# Nanobody substitutions against a MazG domain protein

The target is the NTP pyrophosphohydrolase MazG putative catalytic core domain-containing protein from Micromonosporaceae.

Target sequence: MIERMTDRWRREVADQEAAVAAGTLPRDEAYAAKAWPAEFIVGVDAALAAYERDVAELGTAPADKAIWAAVERVVLALNGVDEDFGGHIDTITREELCEYIDDVLTATGVDVEALTARRGRDGSELTDEWRDW

Starting nanobody: EVQLVESGGGLVQPGGSLRLSCAASGFTISDAFVAWYRQAPGKGRELVAGIFSLNQIVYADSVKGRFTISRDNAKNTLYLQMNSLRPEDTAVYYCAAKGGRSGSVLSDQHWGQGTLVTVSS

Modelled complex:
């Protein structure tokens, strides 16, 4: 089971808040809560959880159309989180999200390079068609 | 101007139900993240349930399966159906709205005045 980056974000926010309370980190250097507001974390987490369920329900040897539908759904959900809480998907966060979407498929045995090649795309373009972030 | 007006709070026995309403004006409810938060005495405000502008719904773990958030776009109103209420659900419930665009009317989070829910045996 791969770890969602939202679990790491929650830990980092909690660790920084504890350090501020303990006096070992100045408030103006505690950027994690600003980088990942609670509502953003909850929204991203929910989108990724739904995607994991969609992919798990595909079964063995799924048709390309079903795989692409699952990718479209998670990318559109993340578009909505970004629309409502914009400015929190920076370059690193975008790369982490795109890698996670790939990793969920790869963990079930999908060859993402082959899947994307059948549409004339590089594997790095798995999410590009629908992504607004 | 943006306004959020909550109603439907009250006193209810454990196991009971309440339905909260939030009438919104000054913006279109389907264009924003709209949510219910609650604040128990002496505690911080916590997210209870929310609907993102593209219809993703989220719930706090403590209310999953008991509470249902919904909105009626024609009435510009957000709802929270609360079933199987417990004493720990006692709090002031706030309606909130936010859009993510800088400079928009909803760039900052907007809050209602709150409605008190008391669950007591």
């Amino acid at each position: 089971m791969i770890e969602r980056m939202t679990d790491r974000w929650r830990r980092e926010v909690a660790d920084q808040e504890a350090a501020v309370a303990a006096g070992t980190l100045p408030r103006d250097e505690a950027y994690a809560a600003k980088a990942w507001p609670a509502e953003f974390i909850v929204g991203v987490d929910a989108a990724l959880a739904a995607y994991e369920r969609d992919v798990a329900e595909l079964g063995t040897a799924p048709a390309d159309k079903a795989i692409w539908a699952a990718v479209e759904r998670v990318v559109l959900a993340l578009n909505g989180v970004d629309e409502d809480f914009g400015g929190h998907i920076d370059t690193i966060t975008r790369e982490e999200l795109c890698e996670y979407i790939d990793d969920v498929l790869t963990a079930t045995g999908v060859d993402v390079e082959a899947l994307t090649a059948r549409r004339g795309r590089d594997g790095s373009e798995l999410t590009d068609e629908w992504r607004d972030w | 101007e943006v306004q959020l007006v909550e109603s439907g709070g009250g006193l209810v026995q454990p196991g009971g139900s309440l339905r909260l309403s939030c009438a919104a004006s000054g913006f279109t409810i389907s264009d924003a993240f709209v949510a219910w938060y609650r604040q128990a005495p002496g505690k911080g405000r916590e997210l209870v349930a929310g609907i993102f502008s593209l219809n993703q719904i989220v719930y706090a773990d403590s209310v999953k399966g008991r509470f249902t958030i919904s909105r009626d776009n024609a009435k510009n109103t957000l709802y929270l159906q609360m079933n199987s209420l417990r004493p720990e659900d006692t709090a002031v419930y706030y309606c909130a709205a936010k859009g993510g665009r800088s400079g928009s009317v909803l760039s900052d989070q907007h809050w209602g005045q709150g409605t008190l829910v008391t669950v007591s045996s």

All structures and binding outcomes here are computer predictions, not measurements.

## K98D

Is K98D likely to strengthen the starting design's binding?

Result: No, it is predicted to weaken it. Lys98, in the binder's CDR3 loop, rests against target Phe85, whereas the aspartate candidate cannot be placed reliably. A short, acidic side chain may lose that packing and repel target Asp84.

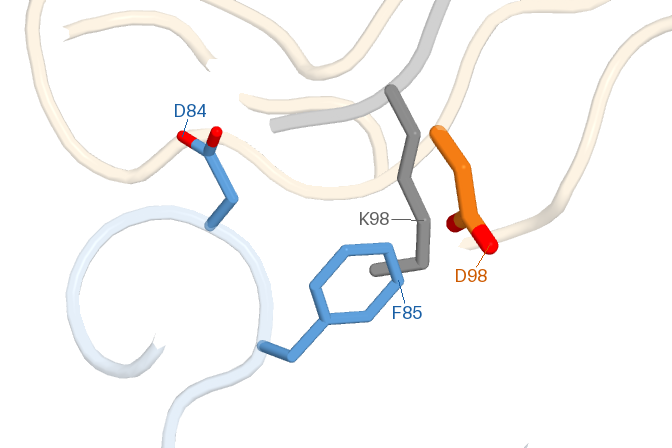
K98D near target Asp84 and Phe85, with the old side chain gray, the new one orange and target residues blue. Here and below, any dashes link polar atoms that lie close in one sampled model; the text goes by what most predictions agree on, which may be fewer bonds.

## F52I

If the current lead acquires F52I, which way would binding move?

Result: Sharply downward, the prediction says. Phe52 in CDR2 contacts target Gly43, Val81, Asp84 and Phe85. No dependable complex emerges with isoleucine, suggesting that a branched hydrophobic group cannot replace the broad, flat ring.

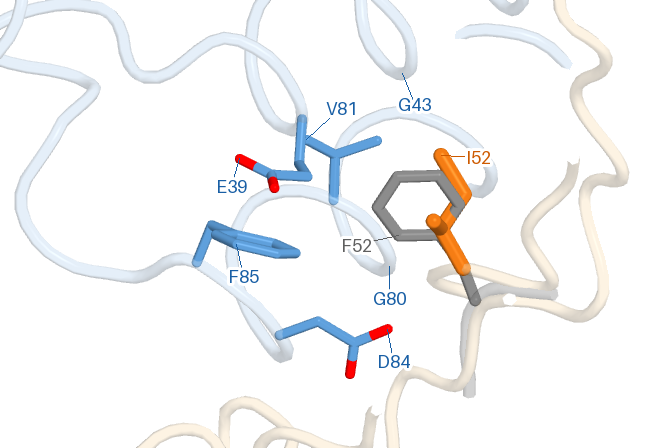
F52I laid onto the earlier design's pose, among target Gly43, Val81, Asp84 and Phe85.

## N55G+R101S

Is N55G+R101S affinity-enhancing, affinity-reducing or affinity-neutral?

Result: Affinity-enhancing, as modelled, and this candidate becomes the current lead. CDR2 position 55 has no stable target contact before or after. In CDR3, serine gives up Arg101's salt bridge to target Glu83. Binder Leu54 and Gln56 also lose their packing against target Asn79 and Ala47, respectively.

These losses do not explain the gain. Glycine may ease a turn in CDR2, but neither substitution can be credited alone.

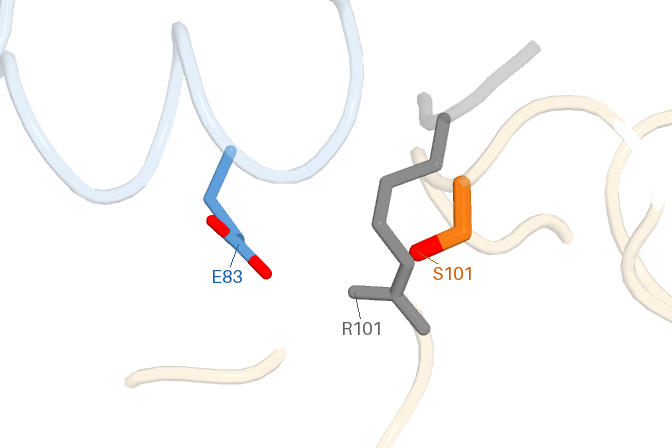
R101S beside target Glu83.

## V58I

Should V58I be expected to tighten binding?

Result: No, predicted binding weakens, so valine stays. Both side chains at this CDR2 position meet target Val42. Isoleucine's extra carbon adds no contact and may be awkward to fit against the helix.

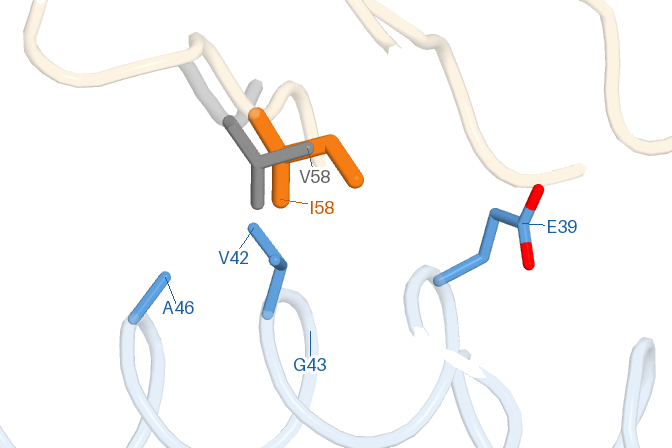
V58I facing target Glu39, Val42, Gly43 and Ala46.

## F33Y

Where would binding go if the current lead took on F33Y?

Result: Downward, by prediction. Phe33 in CDR1 lies against target Glu39, Asp84 and Phe85, and tyrosine leaves the docking uncertain. Its added hydroxyl may lack room or a suitable partner.

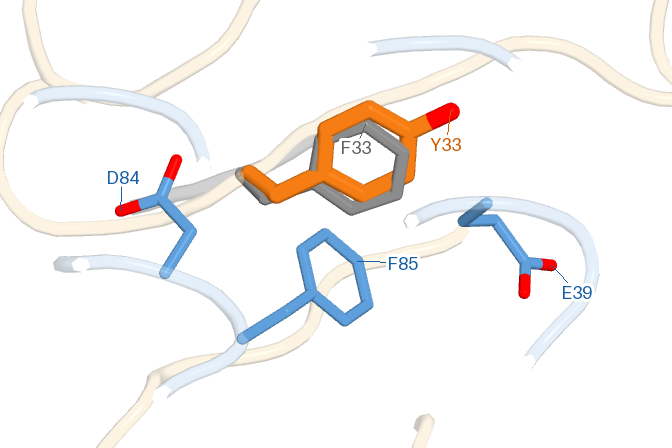
F33Y with target Glu39, Asp84 and Phe85.

## F33N

How should F33N's effect on affinity be classed?

Result: Strongly affinity-reducing in the model. The ring that meets target Glu39, Asp84 and Phe85 is gone, and no convincing bound arrangement is found. Small, polar asparagine probably cannot cover the same surface.

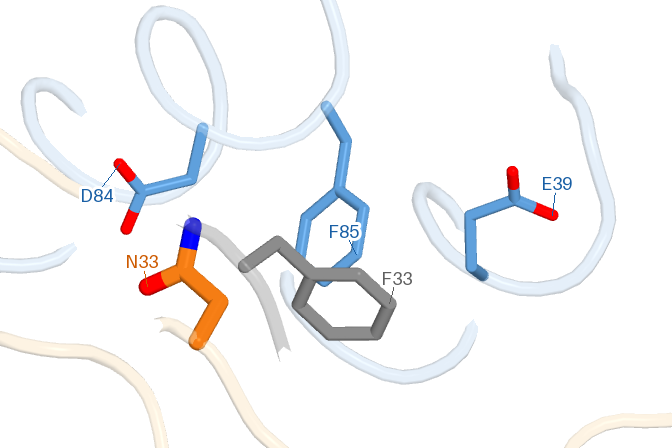
F33N beside target Glu39, Asp84 and Phe85.

## Q56L

Is Q56L likely to improve binding?

Result: Yes, binding is predicted to improve, and Q56L joins the current lead. Gln56 in CDR2 only grazes target Gly43, Ala46, Ala47, Ala77 and Val81. Leucine settles onto Gly43 and Ala47, although binder Leu47 loses its packing with target Val42. Glycine and alanine offer a low, largely nonpolar helix surface, which plausibly suits leucine better than an amide.

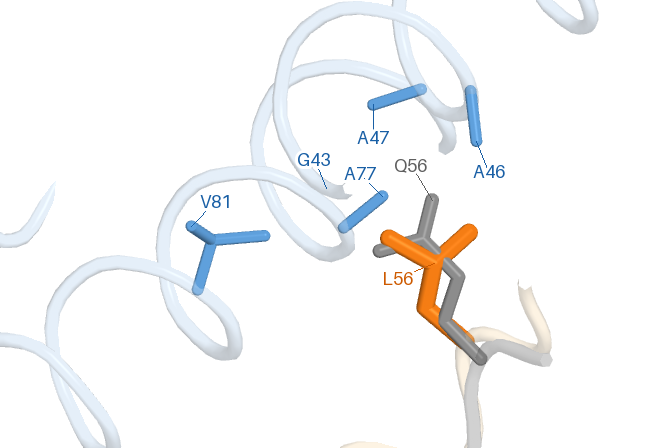
Q56L among target Gly43, Ala46, Ala47, Ala77 and Val81.

## S53L+I57V

Suppose the current lead gains S53L+I57V in CDR2: how would binding shift?

Result: Steeply downward, as computed. Binder Ser53 hydrogen-bonds to target Asp84 through both backbone and side chain. Leucine keeps only the backbone bond and leans on target Glu83. Binder position 57 just brushes target Ala46 either way.

Binder Ser101 and Ser102 gain hydrogen bonds to Glu83, and Leu47 regains target Val42, without rescuing the candidate. The missing hydroxyl is a plausible cause, though the two substitutions are not separated.

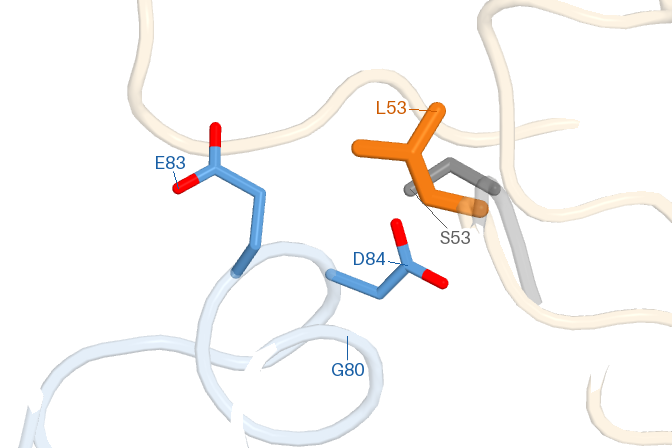
S53L near target Gly80, Glu83 and Asp84.

## L56Y

Does L56Y count as enhancing, reducing or neutral for affinity?

Result: Strongly reducing, according to the prediction. Binder Leu56 fits against target Gly43 and Ala47, while the tyrosine candidate has no trustworthy placement. Its long, rigid ring may be too bulky here.

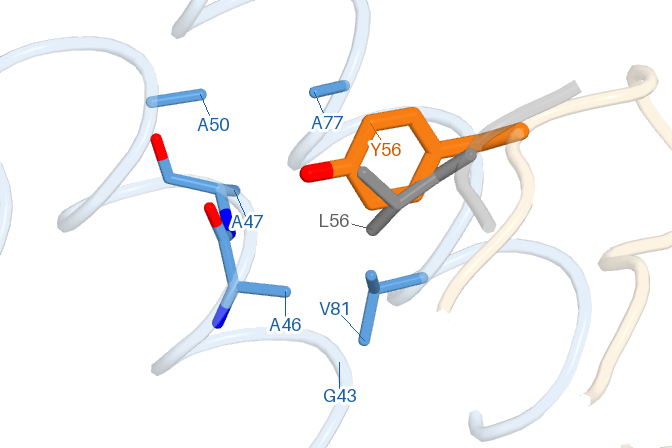
L56Y with target Gly43, Ala46, Ala47, Ala50, Ala77 and Val81.

## K98F+Q109A

Is K98F+Q109A, in CDR3, likely to strengthen binding?

Result: No, weaker binding is expected. In the current lead, Lys98 touches target Phe85 and hydrogen-bonds to the backbone of target Asp84. Phenylalanine contacts target Glu39 and Phe85 but cannot make that bond, while alanine drops Gln109's faint contact with Glu39. Either loss could contribute.

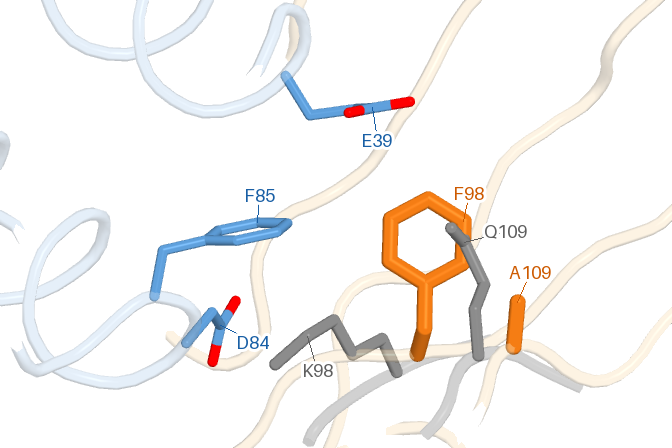
K98F+Q109A near target Glu39, Asp84 and Phe85.

## F33L

Which direction would binding take with F33L?

Result: Far downward, in the model. Binder Phe33 spans target Glu39, Asp84 and Phe85, but with leucine the binding geometry is unresolved. Hydrophobic character alone seems insufficient.

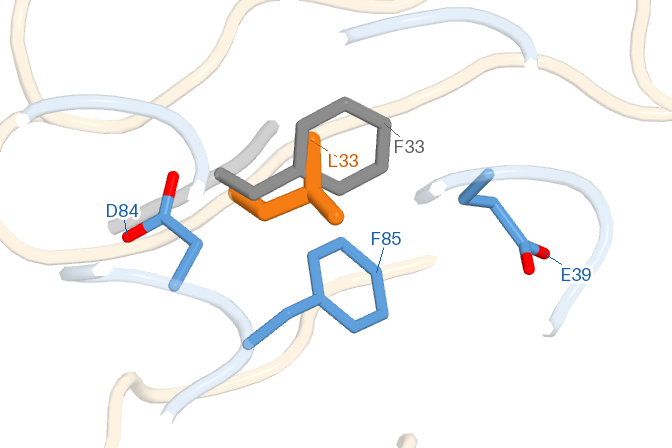
F33L facing target Glu39, Asp84 and Phe85.

## K98R

Which affinity category fits K98R?

Result: Affinity-reducing, as computed. Like lysine, arginine contacts target Phe85 and bonds to the backbone of target Asp84, so the contacts do not explain the decline. Positive charge alone is apparently not enough.

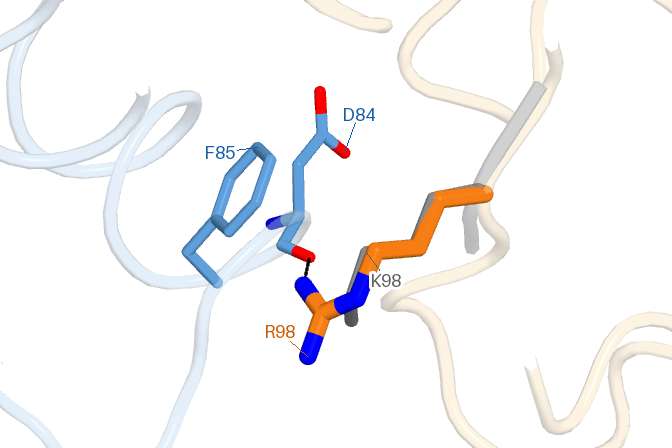
K98R beside target Asp84 and Phe85.

## F33R

Would F33R be expected to help binding?

Result: No, predicted binding is much weaker, and the candidate finds no reliable position. Arginine could in principle pair with target Glu39 or Asp84, but that seems a poor exchange for the ring's packing against them and Phe85.

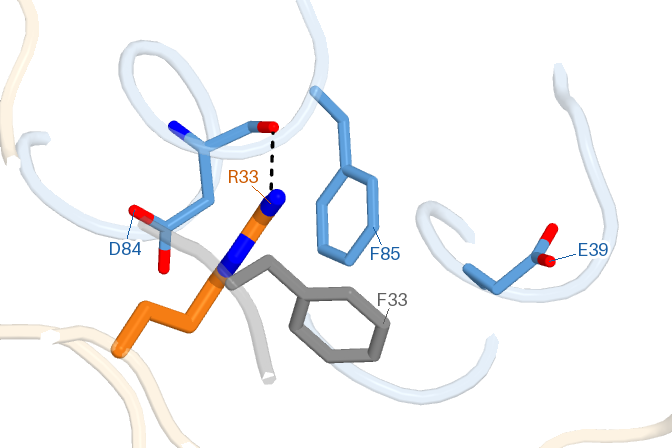
F33R among target Glu39, Asp84 and Phe85.

## V58A

If V58A enters the current lead, which way would binding move?

Result: Upward, by prediction, and the substitution is kept. Alanine still meets target Val42, and binder framework Leu47 now packs against target Glu39 and Val42. Binder Asp61 also approaches target Asp45, a potentially repulsive pairing. Since alanine outranks valine and valine outranked isoleucine, less bulk may let the helix sit closer.

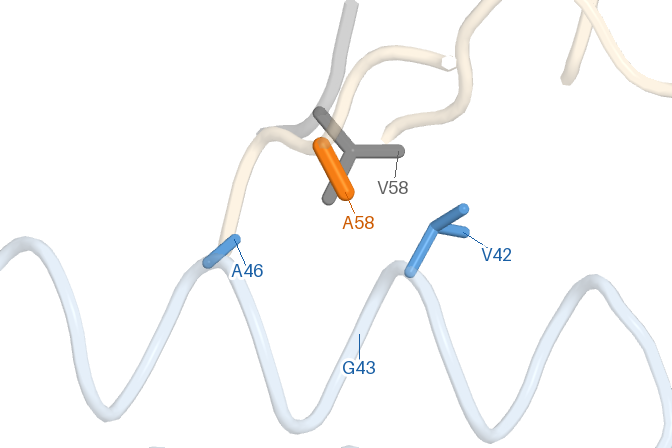
V58A facing target Val42, Gly43 and Ala46.

## S53P

Is S53P affinity-enhancing, affinity-reducing or affinity-neutral?

Result: Strongly affinity-reducing, as modelled. Proline has neither a hydroxyl nor a backbone NH, and both hydrogen bonds to target Asp84 give way to a glancing contact. Binder Leu54 leaves target Gly80, Ser101 loses a backbone bond to target Glu83, and Asp61 moves from target Asp45. Ser53 may therefore help position the wider interface.

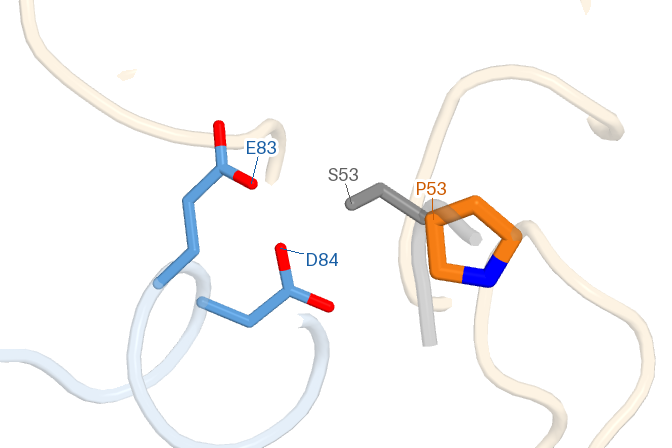
S53P beside target Glu83 and Asp84.

## F33L with Ala58 in place

Is F33L likely to strengthen binding now that the current lead carries Ala58?

Result: No, a large drop is again predicted. Leucine retains target Asp84 but loses Glu39 and Phe85. Binder Phe52 loses target Val81 and Asp84, and Leu54 loses target Gly80. Like charges also approach each other: binder Asp61 and target Asp7, and binder Lys64 and target Arg4. The Phe33 ring may help seat the neighboring CDR2.

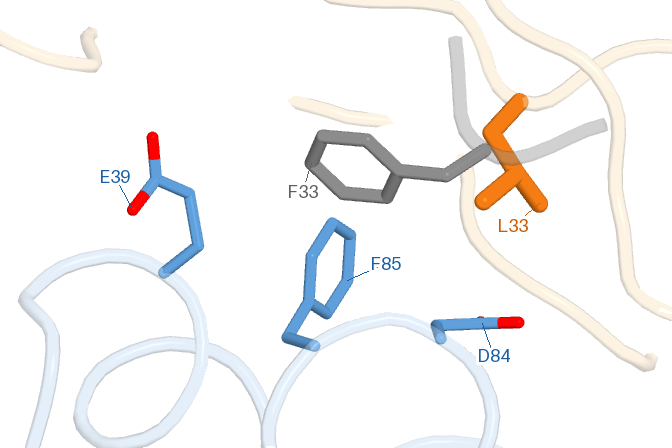
F33L with target Glu39, Asp84 and Phe85.

## F52H+S53R

How would binding respond to F52H+S53R?

Result: It is expected to fall steeply, with no credible complex modelled. The pair replaces both the ring against target Gly43, Val81, Asp84 and Phe85 and the hydroxyl bonded to Asp84. Histidine may be too polar and arginine too large, but their effects cannot be separated.

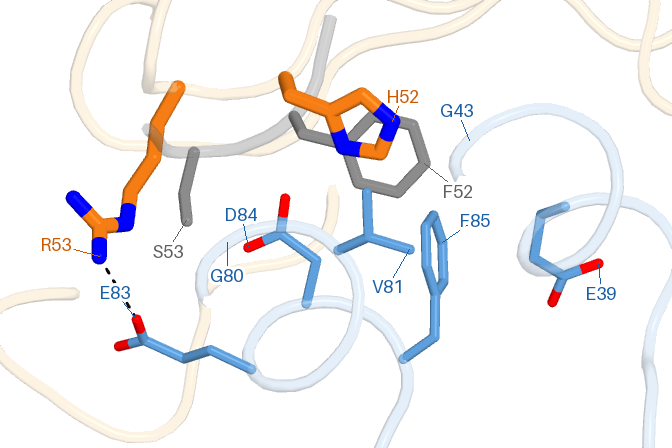
F52H+S53R among target Gly43, Val81, Glu83, Asp84 and Phe85.

## Which design ranks highest?

The best design carries N55G+Q56L+V58A+R101S. Its predicted binding is far better than the starting design's, and its interface is modelled with confidence.

Final sequence: EVQLVESGGGLVQPGGSLRLSCAASGFTISDAFVAWYRQAPGKGRELVAGIFSLGLIAYADSVKGRFTISRDNAKNTLYLQMNSLRPEDTAVYYCAAKGGSSGSVLSDQHWGQGTLVTVSS

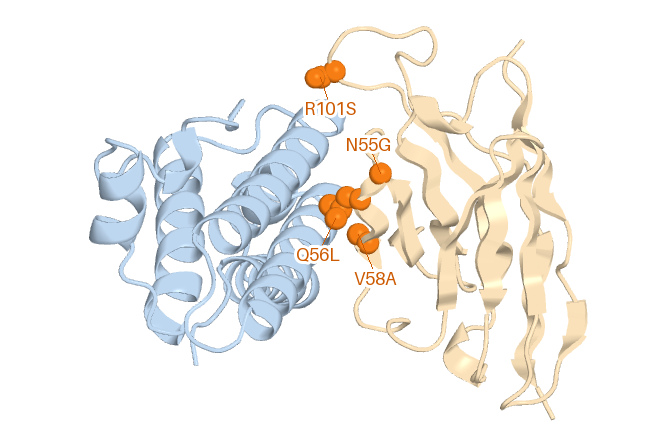
The whole final complex, with the target pale blue, the binder pale orange and side chains that differ from the start as orange spheres.

## What does this target want from a binder?

The predictions favor a core built around target Asp84 and Phe85: phenylalanines at binder positions 33 and 52 for packing, serine at 53 for two hydrogen bonds to Asp84, and lysine at 98 to reach that residue's backbone.

Along the target helix from Glu39 to Ala47, they favor nonpolar side chains of modest size, leucine at 56 and alanine at 58, alongside framework Tyr37 and Leu47. Binder Gly55 and Ser101 are favored as a pair, so a salt bridge to target Glu83 appears dispensable.

The predictions argue against replacing either core ring, giving up Ser53's hydrogen bonds, exchanging Lys98 even for arginine, or adding bulk at 56 or 58. Although the site is acidic, no candidate that introduces arginine improves, which suggests that close fit matters more than added positive charge.